# Mutations in a minibinder against a DUF305 domain-containing protein

The target was a DUF305 domain-containing protein from Micrococcales.

Target sequence: MQTARFEVDFLQDMIDHHTMAVMMAETCVAKATHTELRDMCESIIESQSAQVDLMQGWLDEWYGISYEPQMSRGDMRAMHRLESLYGAEYEIAFMRSMVRHHWAALREARVCLDRAEHPDLLALCENIRTEQAREIAQLQTWLEQWYDRPGGRPAHTA

Starting binder sequence: MSLEEFRSLSDDEQEDVIFDYFEAIWDAIIDNSDLSEDEKEKKLDKGLFELAEKMKEYGLSDEEVYEIARDLYRFFFR

Backbone model:
């Protein structure tokens, strides 16, 4: 029972989380100026959309739950900000937002690896952990290389 | 921002200010390469707790503080 409740809560939260990442990455494909960043965003859309489909399928198969993604007020706020920005300001805001978003997924994936029991879910959580950690490192590298922002830290201008 | 300026804001504007404030704390902690992942997690949890206490000092009710802290937790930690 505790495991079932954990897996249901995790799947619903991660479906929402991945859907937000896909929506952010769609703005990136349209607006990013660096080809490398656009390519990463296309990869995120493809892989995380597929993972949403898997997780929705598991909720239905394992628990009889039909779940559609939910968007929080914070998600809508973040999307409005990204939609209003262009050029360097857009890329900096996007990369910082995606680093934050991925970090939360890494935290949840670690909890999943400790508490989930379905082998397919454990395999997904390991993939999330390794793939999104690599993407965080890449985004932080680009923030430094392109915009001179060490570790992705915002520059404070008075 | 002054307490008086904060209290004059609408509920949505107050939440935006609080989100922006926590976002800056989040970025500073996550960007700090001297911290381990465990240290980052602990500092972020503590930062959320301290922000909740600051919201009370700014006059938000216990219910308002709970709702905003829950929304921050869902957005930043999940």
């Amino acid at each position: 029972m505790q495991t079932a409740r954990f897996e249901v809560d995790f799947l619903q939260d991660m479906i929402d989380h991945h859907t937000m990442a896909v929506m952010m990455a769609e703005t990136c494909v349209a607006k990013a100026t660096h080809t490398e960043l656009r390519d990463m965003c296309e990869s995120i859309i493809e892989s995380q959309s597929a993972q949403v489909d898997l997780m929705q399928g598991w909720l239905d198969e394992w628990y009889g739950i039909s779940y559609e993604p939910q968007m929080s007020r914070g998600d809508m706020r973040a999307m409005h900000r990204l939609e209003s920005l262009y050029g360097a300001e857009y890329e900096i805001a996007f990369m910082r937002s995606m680093v934050r978003h991925h970090w939360a997924a890494l935290r949840e994936a670690r909890v999943c690896l400790d508490r989930a029991e379905h082998p397919d879910l454990l395999a997904l959580c390991e993939n999330i952990r390794t793939e999104q950690a690599r993407e965080i490192a890449q985004l932080q590298t680009w923030l430094e290389q392109w915009y001179d922002r060490p570790g992705g830290r915002p520059a404070h201008t008075a | 921002m002054s307490l008086e300026e904060f209290r004059s804001l609408s509920d949505d504007e107050q939440e935006d200010v609080i989100f922006d404030y926590f976002e800056a704390i989040w970025d500073a902690i996550i960007d700090n390469s001297d911290l381990s992942e465990d240290e980052k997690e602990k500092k972020l949890d503590k930062g959320l707790f301290e922000l909740a206490e600051k919201m009370k000092e700014y006059g938000l009710s216990d219910e308002e503080v709970y709702e905003i802290a829950r929304d921050l937790y869902r957005f930043f930690f999940r």

All structures and mutational effects described here came from computation, and none was measured in the laboratory.

## The surface around target Gly74

The first mutant carried p.Phe75His in helix 4 of the binder, and the modelled interaction became stronger. Phe75 had rested against target Gly74 and Ala78. Histidine kept the Gly74 contact and formed hydrogen bonds to the backbone and side chain of target Asp75, although binder Asp12 lost its salt bridge to target Arg73. A compact polar ring probably suited the neighboring carboxylate better than a hydrocarbon ring did. This mutant became the template, the design on which further mutations were made and against which they were judged.

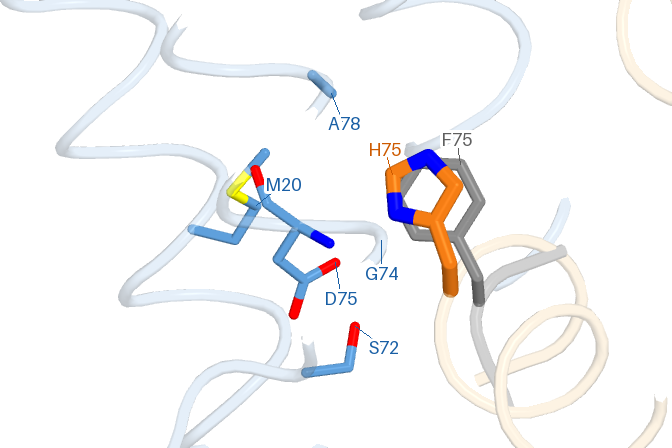
The p.Phe75His site, with the old side chain in gray, the new one in orange and target residues, including Gly74, Asp75 and Ala78, in blue. Throughout, dashed lines are the polar contacts of just the one model drawn; the text follows the consensus of the predictions, so the two can differ.

Combining p.Phe19Ile in helix 2 with p.Asp45Ser in helix 3 was computed to be unfavorable. Phe19 had lain against target Gly74 and Arg77, whereas isoleucine only grazed Arg77. Position 45 had no stable contact before or after. The lost aromatic packing was the likelier cause, though the mutations were not separated. The template was kept.

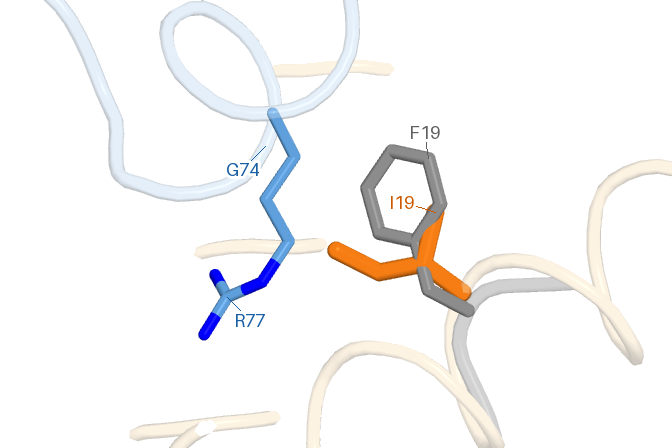
The p.Phe19Ile site beside target Gly74 and Arg77.

## Packing near target Arg100 and Trp103

With p.Phe76His in helix 4, the modelled interaction grew weaker. Phe76 had packed against target Arg100, but histidine met target Ala104 instead. The binder shifted, and its Phe19 and His75 lost contact with target Gly74. The exchange that had helped at position 75 was therefore rejected at 76, perhaps because here the polar ring gained no hydrogen bond in return for the packing it gave up.

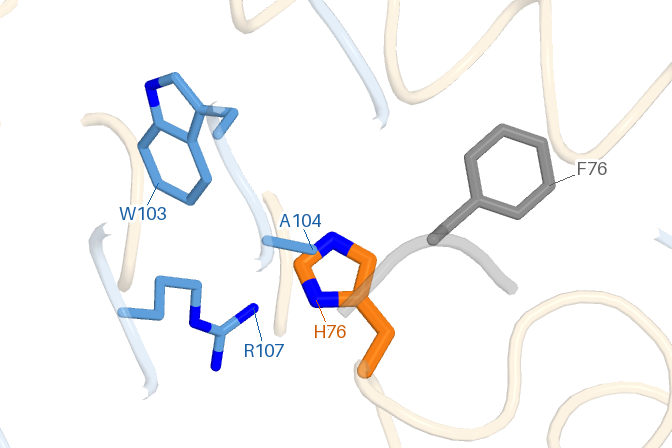
The p.Phe76His site with target Trp103, Ala104 and Arg107, with the old binder laid onto the new pose.

The helix 3 mutation p.Lys40Ile left the modelled interaction about the same. Isoleucine packed against target Trp103, which lysine had only brushed, but binder Glu41 and Leu44 lost their packing on that ring. The gains and losses apparently cancelled, and Lys40 stayed.

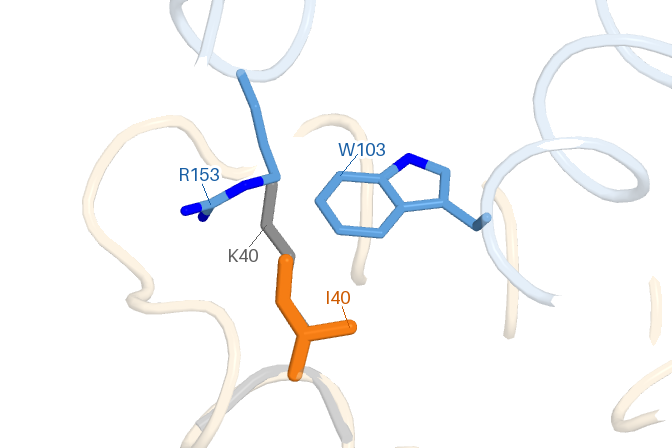
The p.Lys40Ile site with target Trp103 and Arg153.

## The target's arginines and the binder's C-terminal region

A mutant bearing p.Asp16Phe, p.Asp20Phe and p.Ile30Leu in helix 2 and p.Glu41Ser in helix 3 was computed to be highly unfavorable. In the template, Asp16, Asp20 and Glu41 had formed salt bridges with target Arg77, Arg81 and Arg110, respectively, and Ile30 had leaned on target Trp103. The mutant could not be placed reliably on the target and was discarded. Removing so much negative charge opposite an arginine-rich surface was a plausible cause, but no single mutation could be blamed.

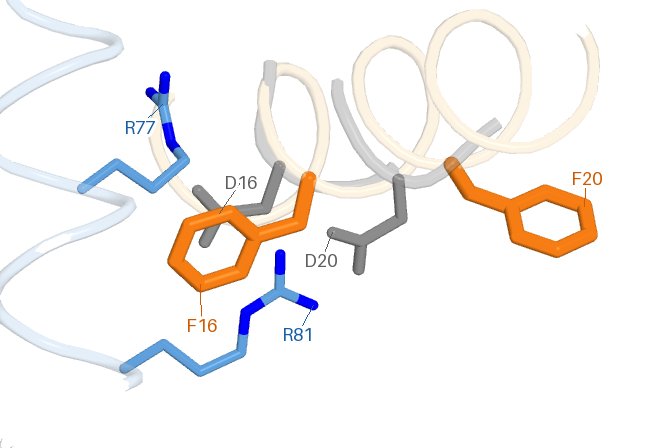
The p.Asp16Phe and p.Asp20Phe sites near target Arg77 and Arg81, with the mutant laid onto the template's pose.

Together, p.Glu15Asp in helix 2, p.Asp45Trp in helix 3, and p.Asp71Ser and p.Phe77Leu in helix 4 made the modelled interaction much weaker. Glu15 had paired with target Arg73 and Arg77, and Phe77 had packed against target Arg107, while binder Asp45 and Asp71 had made little or no contact. A shorter acid at position 15 might have fallen short of its partners, but there was no dependable structure in which to check this. None of the mutations was retained.

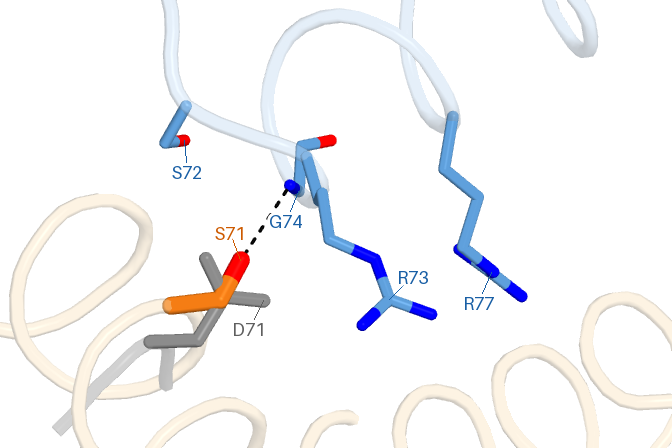
The p.Asp71Ser site with target Ser72, Arg73, Gly74 and Arg77.

The helix 4 pair p.His75Leu and p.Phe77Asp was computed to be very unfavorable. Leucine could not supply the hydrogen bonds that His75 had made to target Asp75, and aspartate lacked the ring that had lain against target Arg107. Either loss might have explained why no convincing complex emerged, and the pair was dropped.

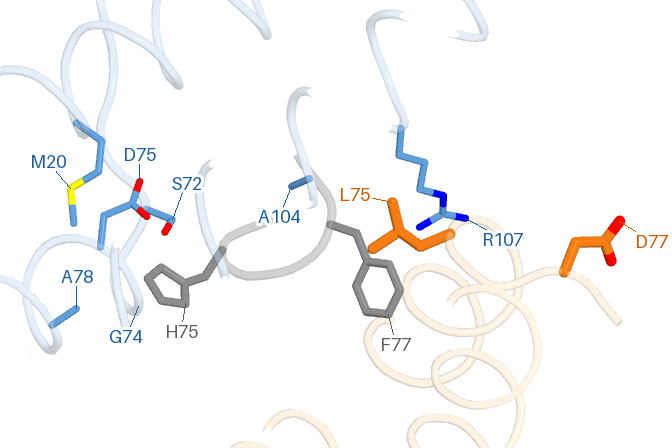
The p.His75Leu and p.Phe77Asp sites near target Gly74, Asp75 and Arg107, with the mutant laid onto the template's pose.

When p.Glu23Leu in helix 2 accompanied p.Glu41Arg in helix 3, the modelled interaction weakened sharply. Glu23 had formed salt bridges with target Arg81 and Arg100, and Glu41 with target Arg110. Removing one charge and reversing the other probably spoiled the electrostatic match, although the mutant's position on the target was too uncertain to show it. The template stood.

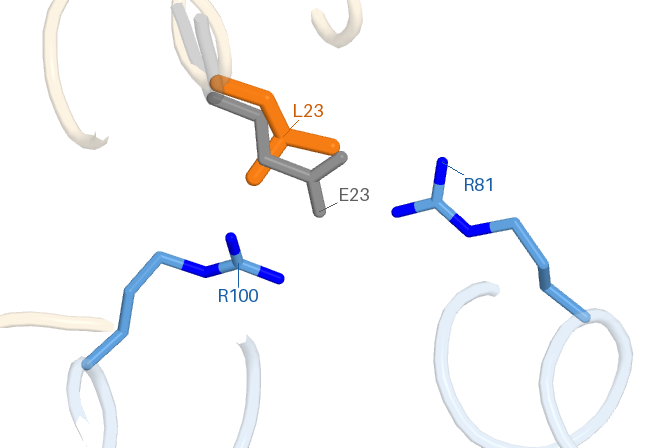
The p.Glu23Leu site near target Arg81 and Arg100, with the mutant laid onto the template's pose.

The combination of p.Glu37Asp and p.Glu41Met in helix 3 with p.Asp71Arg and p.Phe77His in helix 4 was computed to be roughly neutral. Position 37 traded a hydrogen bond to target Trp103 for packing. Met41 gave up the glutamate's salt bridge but spread across target Trp103, Leu106, Arg107 and Arg110. Meanwhile, binder Arg71 and His77 held no stable contacts, and His75 lost its hydrogen bond to the side chain of target Asp75. Broader packing by helix 3 may have offset the losses in helix 4. The mutant was not adopted.

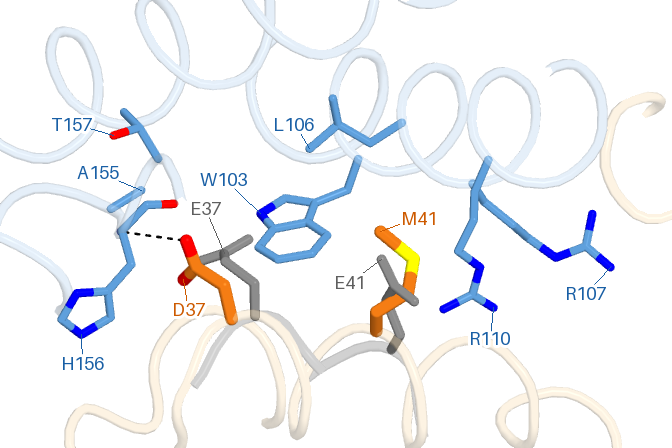
The p.Glu41Met and p.Glu37Asp sites near target Trp103, Leu106, Arg107 and Arg110, with the old binder laid onto the new pose.

On its own, p.Asp71Tyr in helix 4 made the modelled interaction far weaker. Asp71 had only skimmed target Ser72 and Arg73, so lost contacts did not explain why the mutant had no reliable placement. Since the flexible arginine had been tolerated here in the preceding mutant, a rigid, bulky ring may have been hard to fit. The tyrosine was rejected.

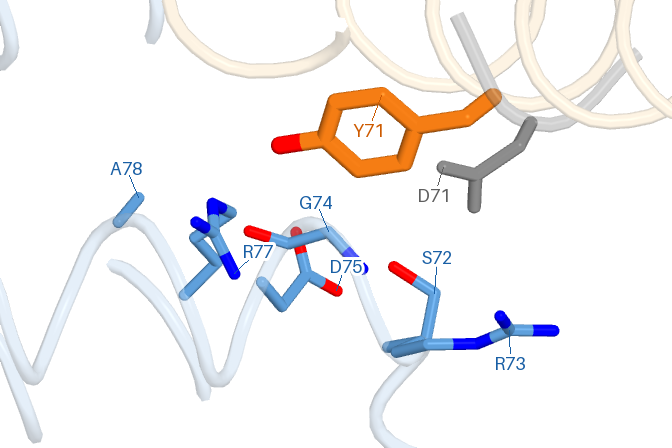
The p.Asp71Tyr site with target Ser72, Arg73, Gly74 and Asp75.

In the same helix, p.His75Arg was computed to be strongly unfavorable. His75 had touched target Gly74 and hydrogen-bonded to target Asp75, whereas arginine yielded no trustworthy complex. Although arginine often pairs well with aspartate, it may have been too long for this site or repelled by the target's own arginines. His75 remained.

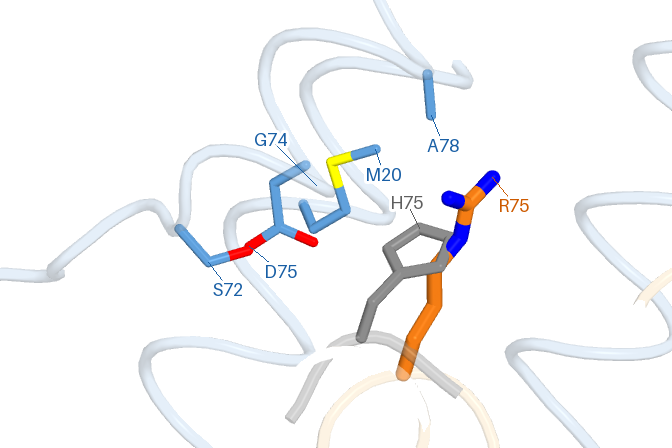
The p.His75Arg site with target Met20, Gly74, Asp75 and Ala78.

Introducing p.Asp16Tyr in helix 2 and p.Arg78Asn at the C-terminus greatly weakened the modelled interaction. Binder Asp16 had paired with target Arg77, and binder Arg78 with target Asp13. Neither neutral replacement could form a salt bridge, but the mutant's binding geometry was unresolved and the share of each mutation unknown. Both were set aside.

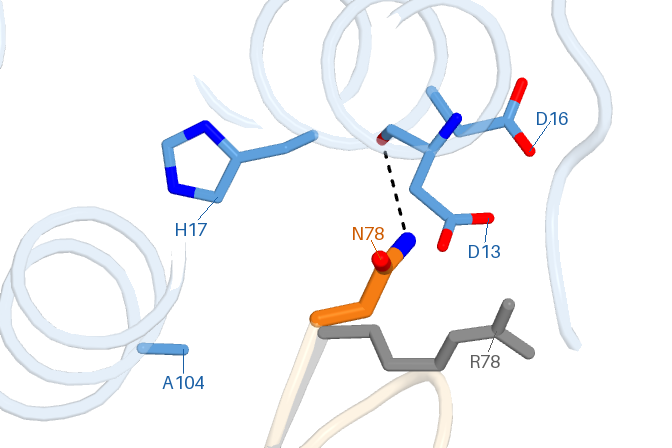
The p.Arg78Asn site with target Asp13, Asp16 and His17.

With p.Asp16Lys and p.Trp26Met, both in helix 2, the modelled interaction became stronger. Lys16 scarcely reached target Arg77, the aspartate's former partner, and binder Asp20 lost its salt bridge to target Arg81. Methionine preserved the tryptophan's packing against target Arg100 and Trp103. In addition, binder Ile30 gained contact with target Arg100, and binder Arg78 formed a salt bridge with target Asp16. The slimmer methionine may have let its neighbors settle more closely, although neither mutation was tested alone. An acid at binder position 16 was evidently dispensable, and this mutant became the template.

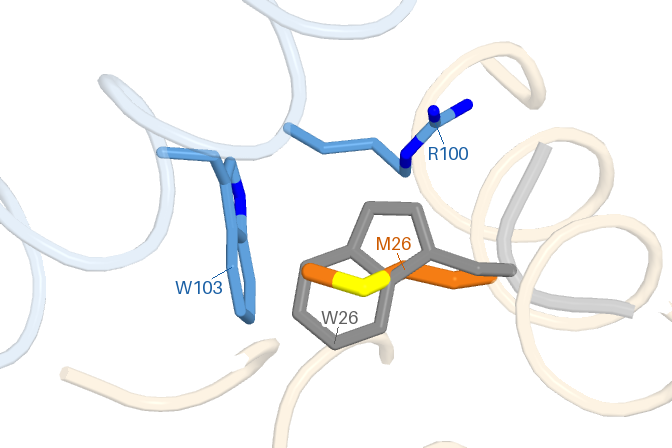
The p.Trp26Met site with target Arg100 and Trp103.

The modelled interaction hardly changed with p.Arg74Leu in helix 4. Both side chains lay against target Ser72, which suggested that this contact did not depend on charge. The template kept Arg74.

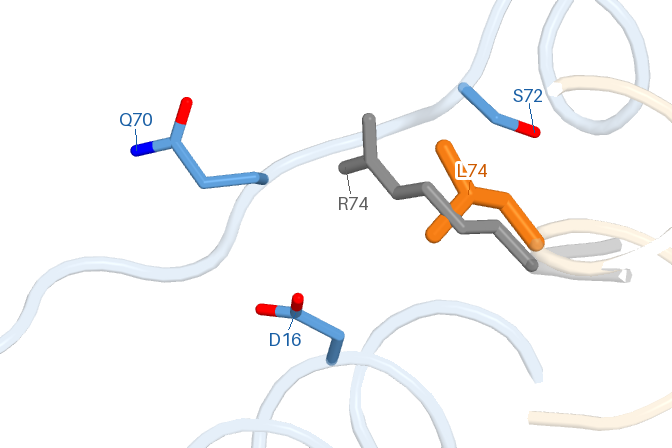
The p.Arg74Leu site with target Asp16, Gln70 and Ser72.

Pairing p.Phe19Leu with p.Glu23Trp in helix 2 was computed to be highly unfavorable. Phe19 had covered target Gly74, and Glu23 had bridged target Arg81 and Arg100. The mutant found no well-defined position and was discarded. Positions 19 and 23 had each been changed in an earlier unfavorable mutant, which suggested that the original residues mattered, though neither was ever replaced alone.

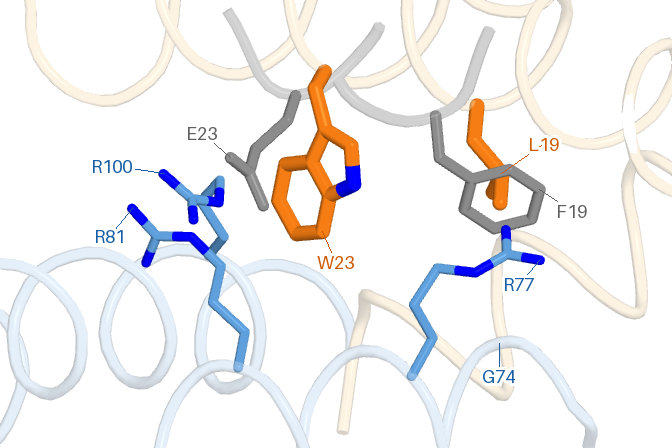
The p.Glu23Trp and p.Phe19Leu sites with target Gly74, Arg77, Arg81 and Arg100.

## Target Arg73 and the patch around Arg107

The helix 4 mutation p.Glu67Asp was computed to be favorable. Glu67 had lacked a stable partner, whereas aspartate formed a salt bridge with target Arg73. Binder Phe19 also regained its packing against target Arg77. Because the charge was unchanged, the benefit probably came from geometry, with the shorter side chain holding its carboxylate in a more useful place. Asp67 entered the template.

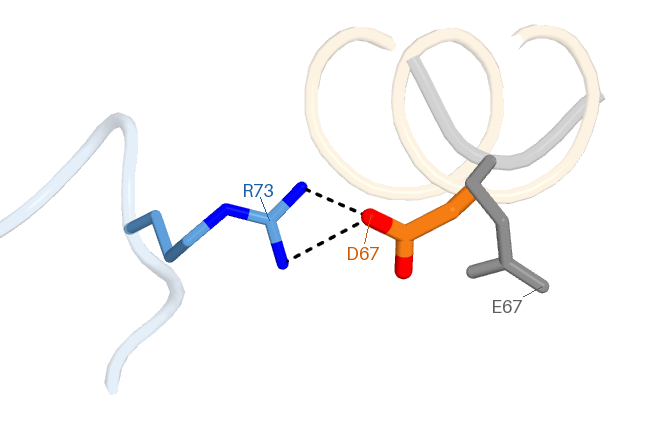
The p.Glu67Asp site with target Arg73.

The next mutant combined p.Arg7Gln in helix 1, p.Glu37Phe and p.Asp45Phe in helix 3, and p.Asp71Glu in helix 4, and its modelled interaction was stronger. Position 7 made no lasting contact in either form. Glu37 had hydrogen-bonded to target Trp103, whereas Phe37 lay across target Trp103, Leu106, Arg107 and Arg110. Phe45 packed against target Arg107, which aspartate had hardly reached, and binder Glu41 moved its salt bridge from target Arg110 to Arg107. Glu71 lost the aspartate's hydrogen bond to the backbone of target Gly74 but added a salt bridge to target Arg73.

The new rings probably suited the patch because arginine offers a flat guanidinium group and an aliphatic stem for packing, as well as a charge. The credit could not be divided among the mutations, and all four passed into the template.

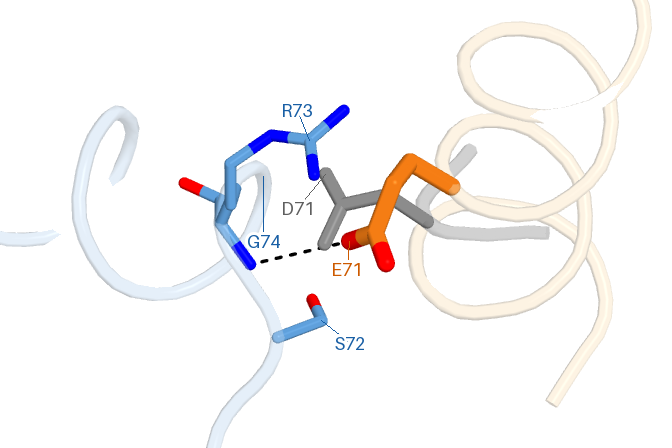
The p.Asp71Glu site with target Ser72, Arg73 and Gly74.

## Charged contacts around target Asp13 and Arg100

A mutant with p.Glu15Gln and p.Glu23Gln in helix 2, p.Glu41Ser in helix 3 and p.Arg78His at the C-terminus had a much weaker modelled interaction. Gln15 let go of target Arg73 and Arg77. Gln23 still packed against target Arg100 and hydrogen-bonded to it, but the salt bridges to that residue and target Arg81 were gone. Ser41 only brushed target Arg107, and His78 touched target Asp13 without the arginine's ion pairs to target Asp13 and Asp16. Taken as a group, polar side chains seemed unable to stand in for charged ones, and the template was retained.

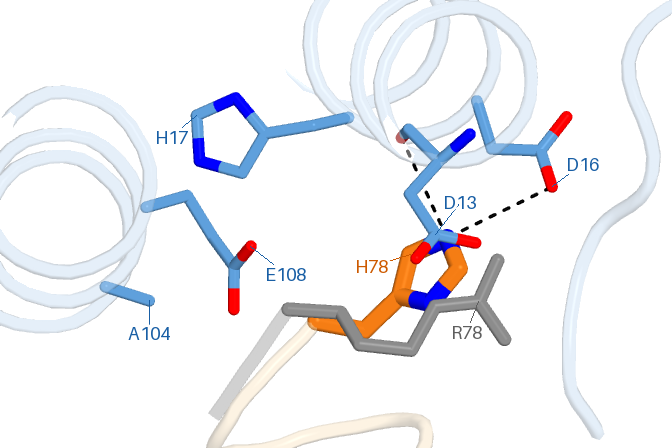
The p.Arg78His site with target Asp13, Asp16, His17 and Glu108.

The helix 2 mutation p.Asp27Tyr was computed to be very unfavorable. Asp27 had both packed against and formed salt bridges with target Arg96 and Arg100. Tyrosine preserved only the packing, and nearby binder Glu23 also lost its hold on target Arg100. The cost therefore probably lay in the missing charge and the disturbed network around it. Asp27 was kept.

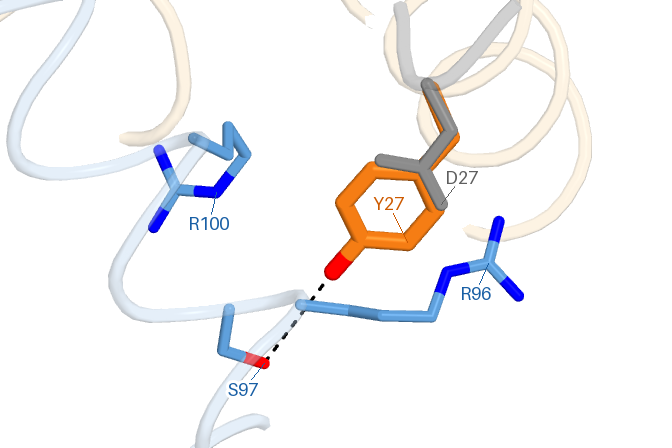
The p.Asp27Tyr site with target Arg96, Ser97 and Arg100.

## The whole interface

The best design carried p.Arg7Gln, p.Asp16Lys, p.Trp26Met, p.Glu37Phe, p.Asp45Phe, p.Glu67Asp, p.Asp71Glu and p.Phe75His. Its modelled interaction was far stronger than that of the starting binder, and its interface was predicted with confidence.

Final binder sequence: MSLEEFQSLSDDEQEKVIFDYFEAIMDAIIDNSDLSFDEKEKKLFKGLFELAEKMKEYGLSDEEVYDIARELYRHFFR

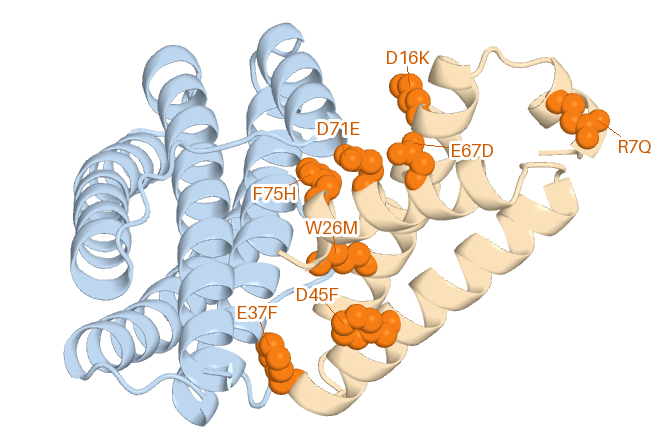
The final complex, with the target in pale blue, the binder in pale orange and the side chains that differ from the start as orange spheres.

The predictions favored a binder that met the target's arginines with carboxylates. Binder Glu23, Asp27 and Asp31 engaged the cluster of target Arg81, Arg96 and Arg100, while Glu15, Asp67 and Glu71 converged on target Arg73. Binder Asp38 and Glu41 paired with target Arg110 and Arg107, respectively. Of these acids, Asp27 and Asp67 had the support of single mutations. The charges were reversed at the C-terminus, where binder Arg78 met target Asp13 and Asp16.

Alongside these ion pairs, the models favored nonpolar packing from target Arg100 to Arg110, supplied by binder Met26, Ile30, Phe37, Leu44, Phe45 and Phe76. Near target Gly74 and Asp75, they favored phenylalanine at binder position 19 and a compact, hydrogen-bonding histidine at 75.

The predictions argued against tyrosine at binder position 27 or 71, arginine at 75 and histidine at 76, and against removing several interfacial acids at once. Not every salt bridge had to be preserved, as binder position 16 showed, and a new contact could bring no predicted gain when neighboring contacts were lost with it.